# Reading a Nanobody Interface on a CutC Homolog

## The site and the starting reference

A single arginine sits at the heart of this site, touched by the nanobody from several directions at once. It belongs to the target, the copper homeostasis protein cutC homolog from Strongyloidea; the sequence shown may be only one domain of it.

Target sequence: MGGRLEICIDSYESASNAVKGGADQLEVCSCVALGGLTPSIGLVRRLRASFPQMPLFAMLRPRGGNFIYTDEEVEVMLEDLRAFKAAGVTGFVFGALTLAGELDESVCAVLLRAAKPAPCTLHRAFDLIEDWSGALESAVKLGFKAILTRIARLDAVLKPPKTTVLVPQ

Starting nanobody sequence: QVKLEESGGGLVQAGGSLRLSCAASGSLSSFVDMGWFRQAPGKEREFVADINIGDGGTYYADSVKGRFTIYRDNYKNTVYLQMNSLKPEDTAVYYCNALDVKERKEYWGQGTQVTVSS

Predicted complex (target, then binder):
């Protein structure tokens, strides 16, 4: 529950510093200055080896710019996902949007299925969606375990008691 | 166009073994991931094991690692789940699942019951 420290990092040195600083989880990226892109497999492997107990969440974001991906770009994300699974990452961070600016449920569903059993976090592409409450419901239905916003991380597990999102039957 | 048919479920004593089979029919891309999920009464469907048809990579839920083995027949679109050292908490309906990445389609079987008695 609360008090968990997640640190976004894009180098071995920043990861090591985050671990020394008490991070509970690392979000592993490249090019944090560009908002975080898919990390190299080399970085992921070295972090897994050096910090075997640290939860590592790998970013799946093949390029900067918008989150509207072509079929080839989705295949790149899937190839990286499979490599990171084999390397022993704990989970994944990704998101995709349609041309209409809505959560791309088709792309997200494919990535979520490919990630099993690893938990997945919807990244800040969520902040670009006008109908955030509808997008939240969709993300929960699709199976994301957390959503990153510019305000806060939203954990799916923490929602039911007081501000429950109703799931239609 | 893929249709999935599970078999091999049944009743077994704790500590026993079962082998589940899932035969895929119809057109099946070489990019299909196939796997097993299970659902106990009143619970949500949960991931059990997965195999990538292209490269043979396998993945397991922590609760079944070391006890269950997923593998495929090299000549068929058939995936097996060998379940050893079964426990009462493994009791569930087991569903075969296949993911066709190029078509962006997920397919489910009808389910096969596994019951592990103490």
């Amino acid at each position: 529950m609360g008090g968990r420290l997640e640190i976004c990092i894009d180098s071995y040195e920043s990861a090591s510093n985050a671990v020394k600083g008490g991070a509970d989880q690392l979000e592993v990226c490249s090019c944090v200055a560009l908002g975080g892109l898919t990390p190299s497999i080399g970085l992921v492997r070295r972090l897994r080896a050096s910090f075997p107990q640290m939860p590592l969440f790998a970013m799946l974001r093949p390029r900067g710019g918008n989150f509207i991906y072509t079929d080839e770009e989705v295949e790149v994300m899937l190839e990286d996902l499979r490599a990171f699974k084999a390397a022993g990452v704990t989970g994944f961070v990704f998101g995709a949007l349609t041309l209409a600016g809505e959560l791309d449920e088709s792309v997200c569903a494919v990535l979520l299925r490919a990630a099993k059993p690893a938990p997945c976090t919807l990244h800040r592409a969520f902040d670009l969606i006008e109908d955030w409450s509808g997008a939240l419901e969709s993300a929960v239905k699709l199976g994301f375990k957390a959503i990153l916003t510019r305000i806060a991380r939203l954990d799916a597990v923490l929602k039911p008691p007081k501000t429950t999102v109703l799931v239609p039957q | 166009q893929v249709k999935l048919e599970e078999s091999g479920g049944g009743l077994v004593q704790a500590g026993g073994s079962l082998r589940l089979s899932c035969a895929a029919s119809g057109s099946l891309s070489s990019f299909v991931d196939m796997g097993w999920f299970r659902q106990a009464p009143g619970k949500e469907r949960e991931f059990v094991a997965d195999i990538n048809i292209g490269d043979g990579g396998t993945y397991y839920a922590d609760s079944v690692k070391g006890r269950f083995t997923i593998y495929r027949d090299n000549y068929k679109n058939t995936v097996y789940l060998q379940m050893n050292s079964l426990k009462p908490e493994d009791t569930a309906v087991y569903y075969c699942n296949a993911l066709d990445v190029k078509e962006r389609k997920e397919y489910w079987g009808q389910g096969t019951q596994v019951t592990v008695s103490s």

Numbering simply runs along each chain as shown, not by an antibody scheme. Structures and outcomes alike come from a prediction model's view of the interface; no experiment has confirmed them.

The arginine is Arg113, on a target helix. In the starting pose the binder's Asp50 (CDR2) and Glu106 (CDR3) form salt bridges with it, Asn97 hydrogen-bonds to it, and Phe37 and Leu99 rest against it. Around this hub, binder Asp33 pairs with target Arg82, Tyr59 lies on Lys85, and Phe47, a framework residue, covers Lys116 and Pro117. Farther along, Val101 meets Leu78, while Arg104 pairs with Asp71 and leans on Val110. This design is the first reference. Each variant is compared with the current reference and replaces it only if it is superior.

## The outer part of CDR3 and the CDR1 loop

The first variant carries R104N. Arg104, in CDR3, holds target Asp71 through a salt bridge and rests on Val110. By the score the variant is far inferior, so the reference stays. The model offers no reliable placement for Asn104. A likely reason is that asparagine has neither arginine's positive charge nor much hydrophobic surface.

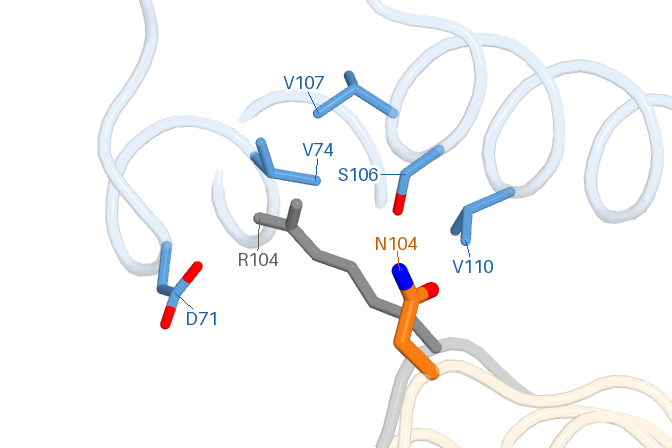
R104N laid onto the earlier design's pose, with the old side chain in gray, the new one in orange and target residues Asp71, Val74, Ser106, Val107 and Val110 in blue. The close-ups each come from a single predicted structure, whose polar contacts are dashed; the discussion ignores those that don't recur across predictions.

Next come two CDR1 mutations together, F31R and G35N. Phe31 only grazes target Arg82, and Gly35 has similarly light contact with Arg113. This variant is also far inferior, and the reference is unchanged. Neither new residue can be placed with confidence. Arg31 brings a positive charge toward the positive Arg82, which may be unfavorable, but the pair can't be untangled here.

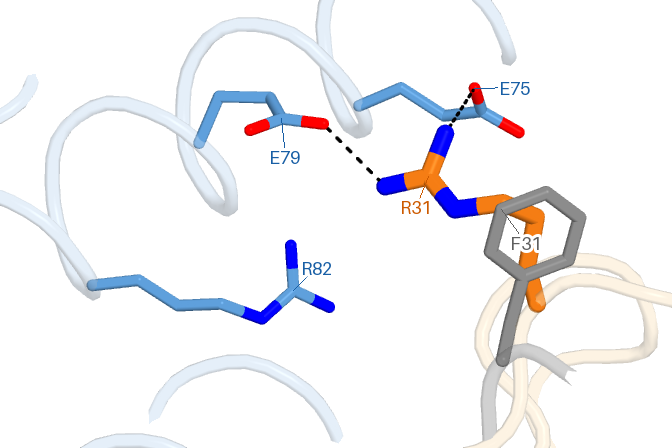
Close-up of F31R with target residues Glu75, Glu79 and Arg82.

R104F returns to the Asp71 contact, replacing the charged arginine with an aromatic ring. The score puts it about level with the reference, which is kept. Phe104 lies against Asp71, Ser106 and Val110, and the whole pose shifts: binder Val32 gains Val110, Arg113 and Ala114, while Phe37 loses Arg113 and Phe47 loses Lys116 and Pro117. Perhaps the ring's hydrophobic surface offsets the lost charge.

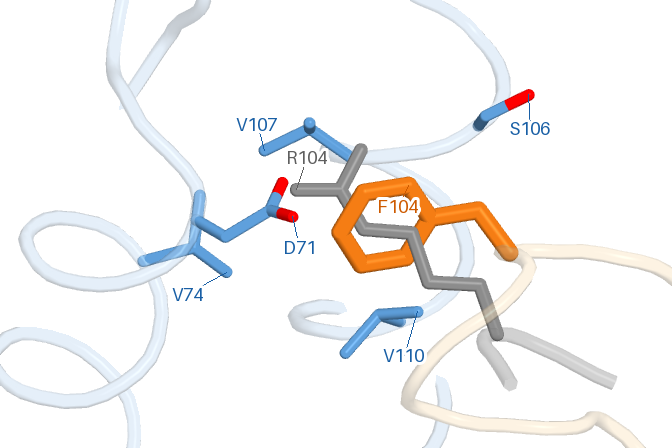
Close-up of R104F with target residues Asp71, Val74, Ser106, Val107 and Val110.

The following variant joins V101I to R104D. In the reference, Val101 sits on target Leu78, and Arg104 keeps its salt bridge to Asp71 and its contact with Val110. The result is far inferior, and the reference holds. No dependable contacts can be read for either new residue. Asp104 would bring a negative charge toward Asp71, also negative, so repulsion is a plausible cause, though V101I may contribute.

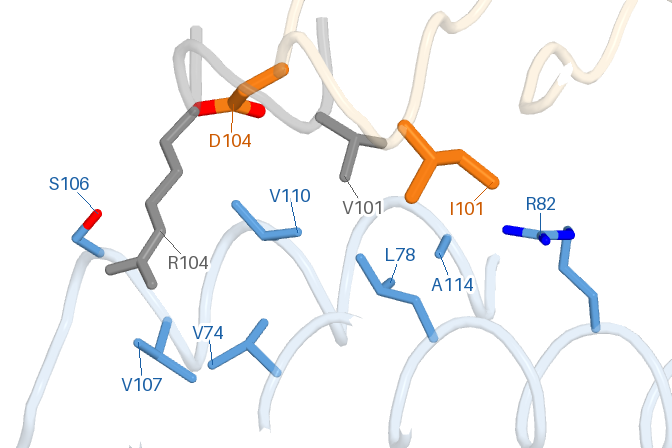
Close-up of R104D and V101I with target residues including Asp71's neighbor Val74, Leu78, Arg82, Val110 and Ala114.

## Asn97, Leu28 and Glu106

N97W changes the CDR3 asparagine that hydrogen-bonds to target Arg113. By the score it falls far below the reference, which stays in place. Trp97 has no trustworthy position in the model. Tryptophan is much larger than asparagine, and the likeliest explanation is that this crowded spot can't take the bulk.

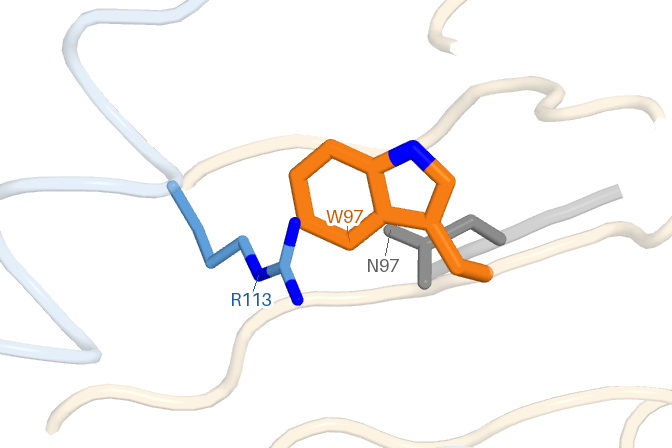
Close-up of N97W with target residue Arg113.

L28I swaps one hydrophobic residue for another of the same size in CDR1, where Leu28 has no steady contact with the target. The variant is superior, and it becomes the new reference. Ile28 doesn't touch the target steadily either; the one recorded gain is elsewhere, where binder Arg104 now also meets Val107. The contacts don't explain the improvement.

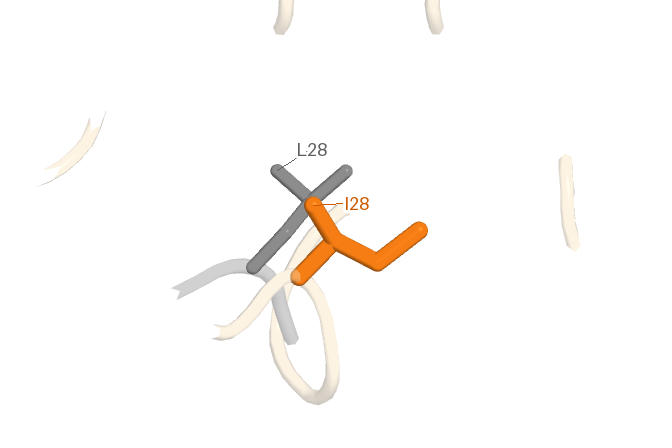
Close-up of L28I, where no target residue is near enough to be drawn.

E106W replaces the CDR3 glutamate that both lies against target Arg113 and forms a salt bridge with it. The score is far inferior, leaving the L28I design as reference. Trp106 can't be located reliably. Tryptophan is uncharged, so the probable loss is the negative partner for Arg113.

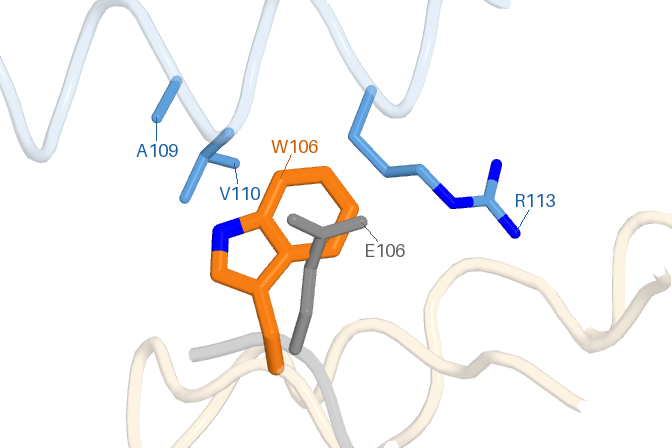
E106W laid onto the earlier design's pose, with target residues Ala109, Val110 and Arg113.

## CDR2 over Arg82 and Lys85, and CDR3 beside it

Two CDR2 mutations arrive together: N52Y and Y59R. Asn52 has slight contact with target Arg82, and Tyr59 lies on Lys85. Again the variant is far inferior, and the reference doesn't move. The model commits to no placement for Tyr52 or Arg59. Putting a positive arginine near the positive Lys85 probably hurts, but N52Y could share the blame.

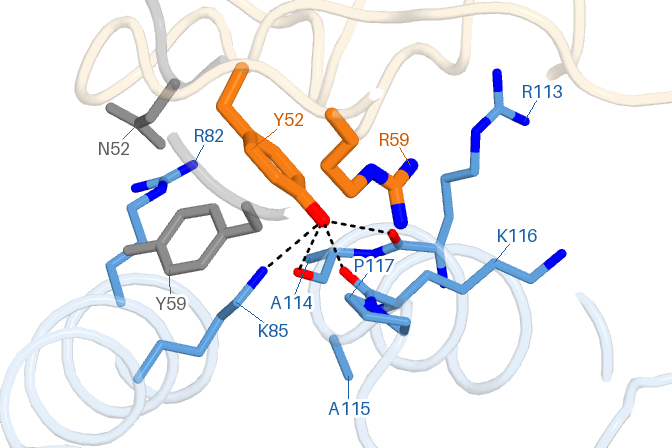
Close-up of N52Y and Y59R with target residues including Arg82, Lys85, Arg113, Lys116 and Pro117.

L99H and R104K come as a pair in CDR3. Leu99 rests on target Val110 and Arg113; Arg104 pairs with Asp71 and touches Ser106, Val107 and Val110. This variant too is far inferior by the score, so the reference remains. Neither His99 nor Lys104 has a firm modelled position. Lysine keeps the positive charge, so charge loss at 104 can't be the reason; histidine's greater polarity beside Val110 may be, though the two changes aren't separated.

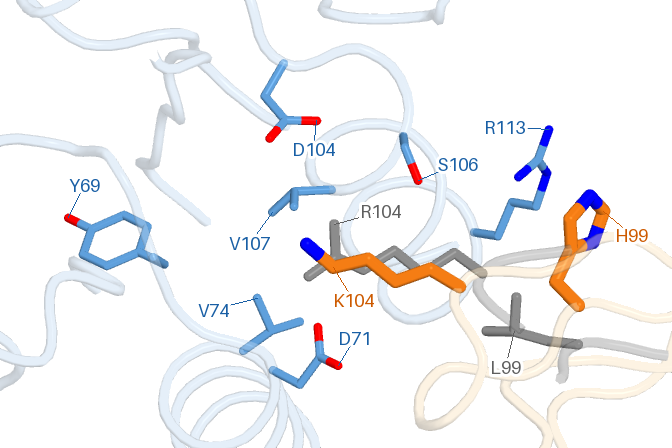
Close-up of R104K and L99H with target residues including Asp71, Asp104, Ser106, Val107 and Arg113.

D33L, in CDR1, is combined with G54D, in CDR2. In the current reference's pose, Asp33 no longer pairs with Arg82 and only skims target Arg113 and Ala114; Gly54 has no steady contact. The variant is far superior and becomes the new reference. Leu33 now sits against Ala114, while Asp54 still has no lasting contact. Two hydrophobic side chains meeting is a reasonable explanation, but G54D may also matter.

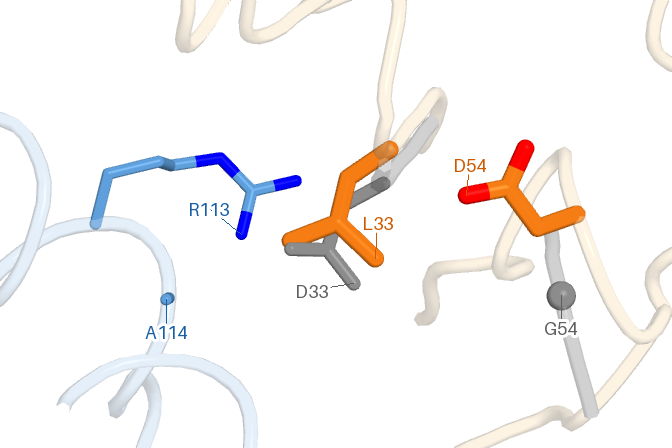
Close-up of D33L and G54D with target residues Arg113 and Ala114.

## Leu99, Tyr59 and Gly35

L99G and V101I alter CDR3 together. Leu99 covers target Val110 and Arg113, and Val101 covers Leu78 and Val110. The score drops far below the reference, which is retained. The new residues have no reliable pose. Glycine has no side chain with which to cover Val110, a likely loss, though V101I is not cleared.

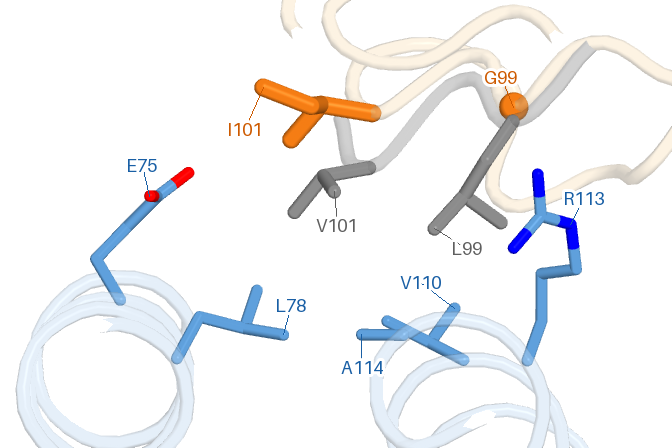
V101I and L99G laid onto the earlier design's pose, with target residues Glu75, Leu78, Val110, Arg113 and Ala114.

D50E and Y59G both fall in CDR2. Asp50 forms a salt bridge with target Arg113, and Tyr59 lies on Lys85 and Pro117. The combination is far inferior, and the reference stands. Here the pose is readable: Glu50 pairs with both Lys85 and Arg113, but Gly59 has no steady contact. The lost tyrosine surface probably outweighs the added salt bridge, although the pair leaves some doubt.

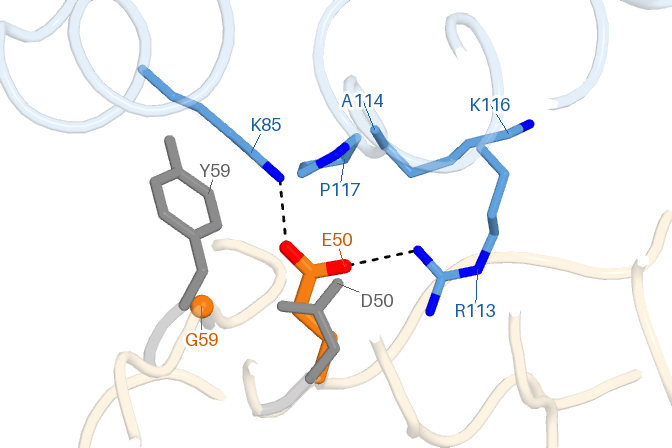
Close-up of D50E and Y59G with target residues Lys85, Arg113, Ala114, Lys116 and Pro117.

G35N now appears by itself. Gly35, in CDR1, makes only light contact with target Arg113. The variant is far inferior, and the reference is kept. Asn35 gets no confident placement. Since nothing else changes, the penalty belongs to this mutation; asparagine's added bulk where glycine has no side chain is the probable cause.

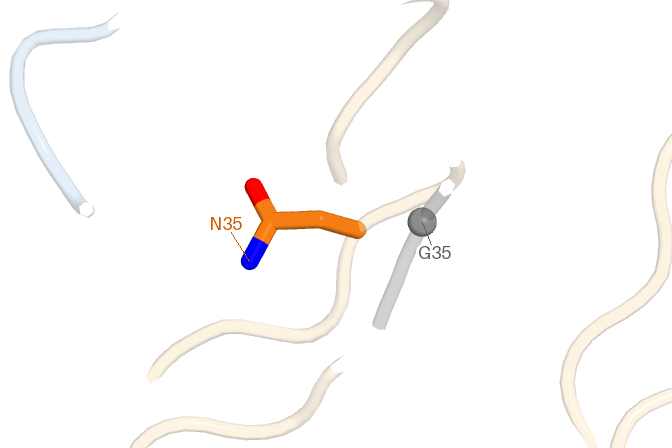
Close-up of G35N, where no target residue is near enough to be drawn.

N52L in CDR2 is joined by L99N in CDR3. Asn52 brushes target Arg82, and Leu99 rests on Val110 and Arg113. Once more the score is far inferior, with no change of reference. Neither replacement is placed convincingly. A polar asparagine is probably a poor match for Val110, but N52L is not ruled out.

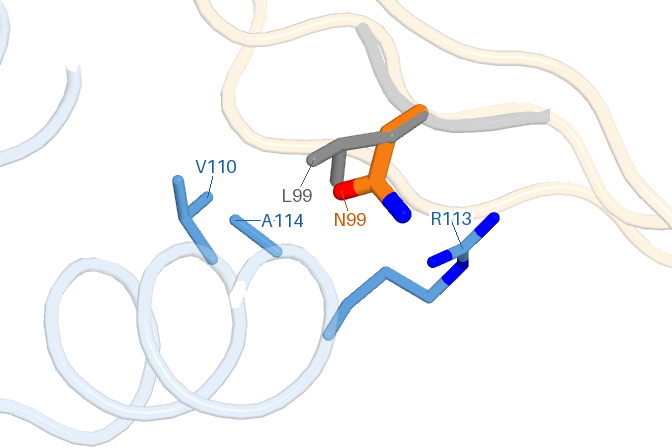
L99N laid onto the earlier design's pose, with target residues Val110, Arg113 and Ala114.

## Arg104 and Val101 again, with CDR1 and CDR2 partners

D55N is paired with R104Y. Asp55, in CDR2, just reaches target Arg82. Arg104 forms salt bridges with target Asp71 and Asp104, hydrogen-bonds to Ser106, and lies against Ser106 and Val110. The variant is inferior, though not drastically, and the reference stays. Asn55 has no steady contact. Tyr104 hydrogen-bonds to Asp71 and touches Asp71, Ser106, Val107 and Val110; elsewhere, Leu99 gains Ala114 and Val101 loses Val110. Tyrosine keeps plenty of contact but not the positive charge facing two aspartates, which may account for part of the drop.

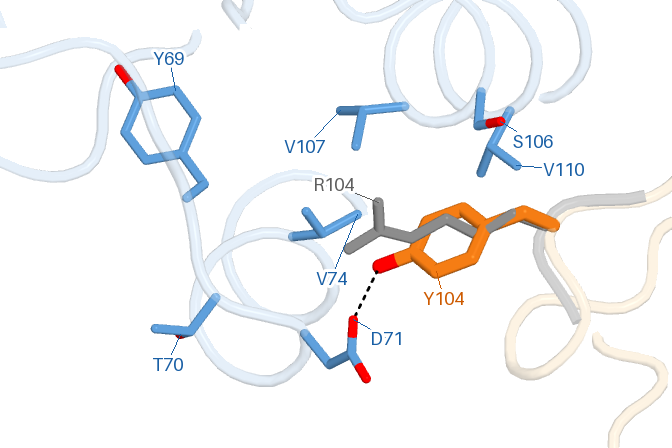
Close-up of R104Y with target residues including Asp71, Val74, Ser106, Val107 and Val110.

M34E, in CDR1, accompanies V101H, in CDR3. Met34 has slight contact with target Arg113, and Val101 covers Leu78 and Val110. By the score the pair is inferior, so the reference is unchanged. Glu34 still touches Arg113 only lightly, while His101 gives up its predecessor's contacts for a hydrogen bond to Glu75. Perhaps Glu34 adds a charge without a firm partner, but the contacts don't settle which change matters.

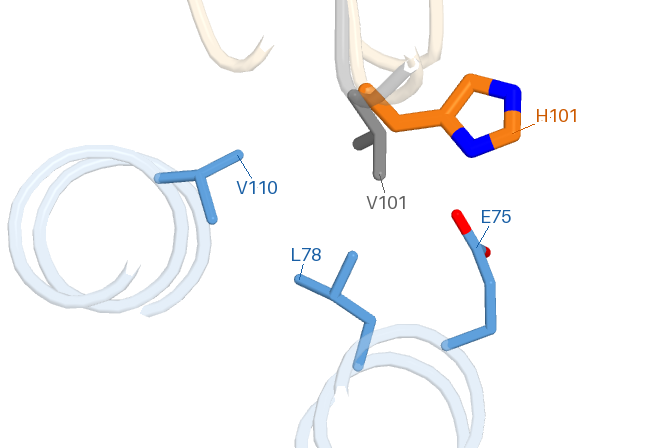
Close-up of V101H with target residues Glu75, Leu78 and Val110.

N52D and V101A link CDR2 and CDR3. Asn52 only brushes target Arg82, whereas Val101 rests on Leu78 and Val110. This variant is superior and becomes the reference. Asp52 forms a salt bridge with Arg82, and Ala101 keeps just light contact with Glu75 and Leu78. Elsewhere, Asp54 also pairs with Arg82, Asp50 adds Lys85, and Val32 reaches Arg82; Arg104 loses Ser106 and Val110. The new negative charge facing Arg82 is a likely benefit, but V101A is not isolated.

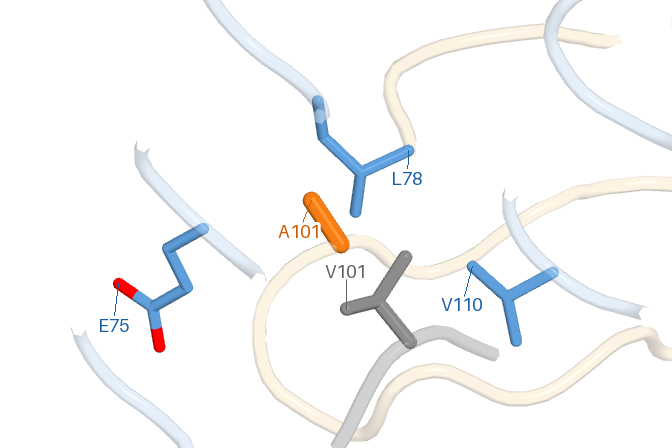
Close-up of V101A with target residues Glu75, Leu78 and Val110.

## The best design overall

The last reference is the best design overall, far superior to the start by the score. It carries L28I, D33L, N52D, G54D and V101A.

Best nanobody sequence: QVKLEESGGGLVQAGGSLRLSCAASGSISSFVLMGWFRQAPGKEREFVADIDIDDGGTYYADSVKGRFTIYRDNYKNTVYLQMNSLKPEDTAVYYCNALDAKERKEYWGQGTQVTVSS

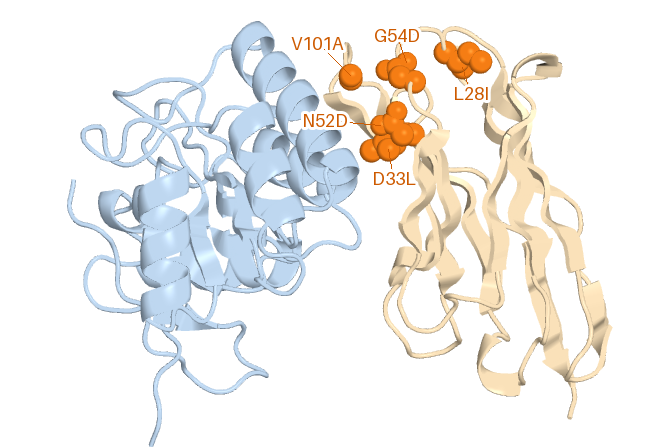
The whole final complex, with the target in pale blue, the binder in pale orange and the side chains that differ from the start as orange spheres.

## What this target wants from a binder

The predictions favor negative charge facing the target's basic patch. In the best design, Asp52 and Asp54 pair with Arg82, Asp50 with Lys85 and Arg113, and Glu106 with Arg113. Glu106 has the clearest support, since replacing it alone is heavily penalized. The aspartates at 52 and 54 each arrived with a partner mutation, so their separate worth is unknown.

Between these charges, the model favors hydrophobic cover: Leu33 on Ala114, and Leu99 on Val110, Arg113 and Ala114. Glycine, asparagine and histidine at 99 all do badly, though always in company. Tyr59 looks worth keeping over Lys85, with the same caution. Asn97 should not become tryptophan, and Gly35 should not become asparagine; both were tested alone.

At 104, arginine facing Asp71 remains the safest choice. Phenylalanine is about level, while asparagine is poor; aspartate, lysine and tyrosine also fall short, but only in pairs. Position 101 is less clear: alanine appears in the best design, but no change there was tested by itself. L28I helps without a visible reason, a reminder that contacts don't explain every predicted gain.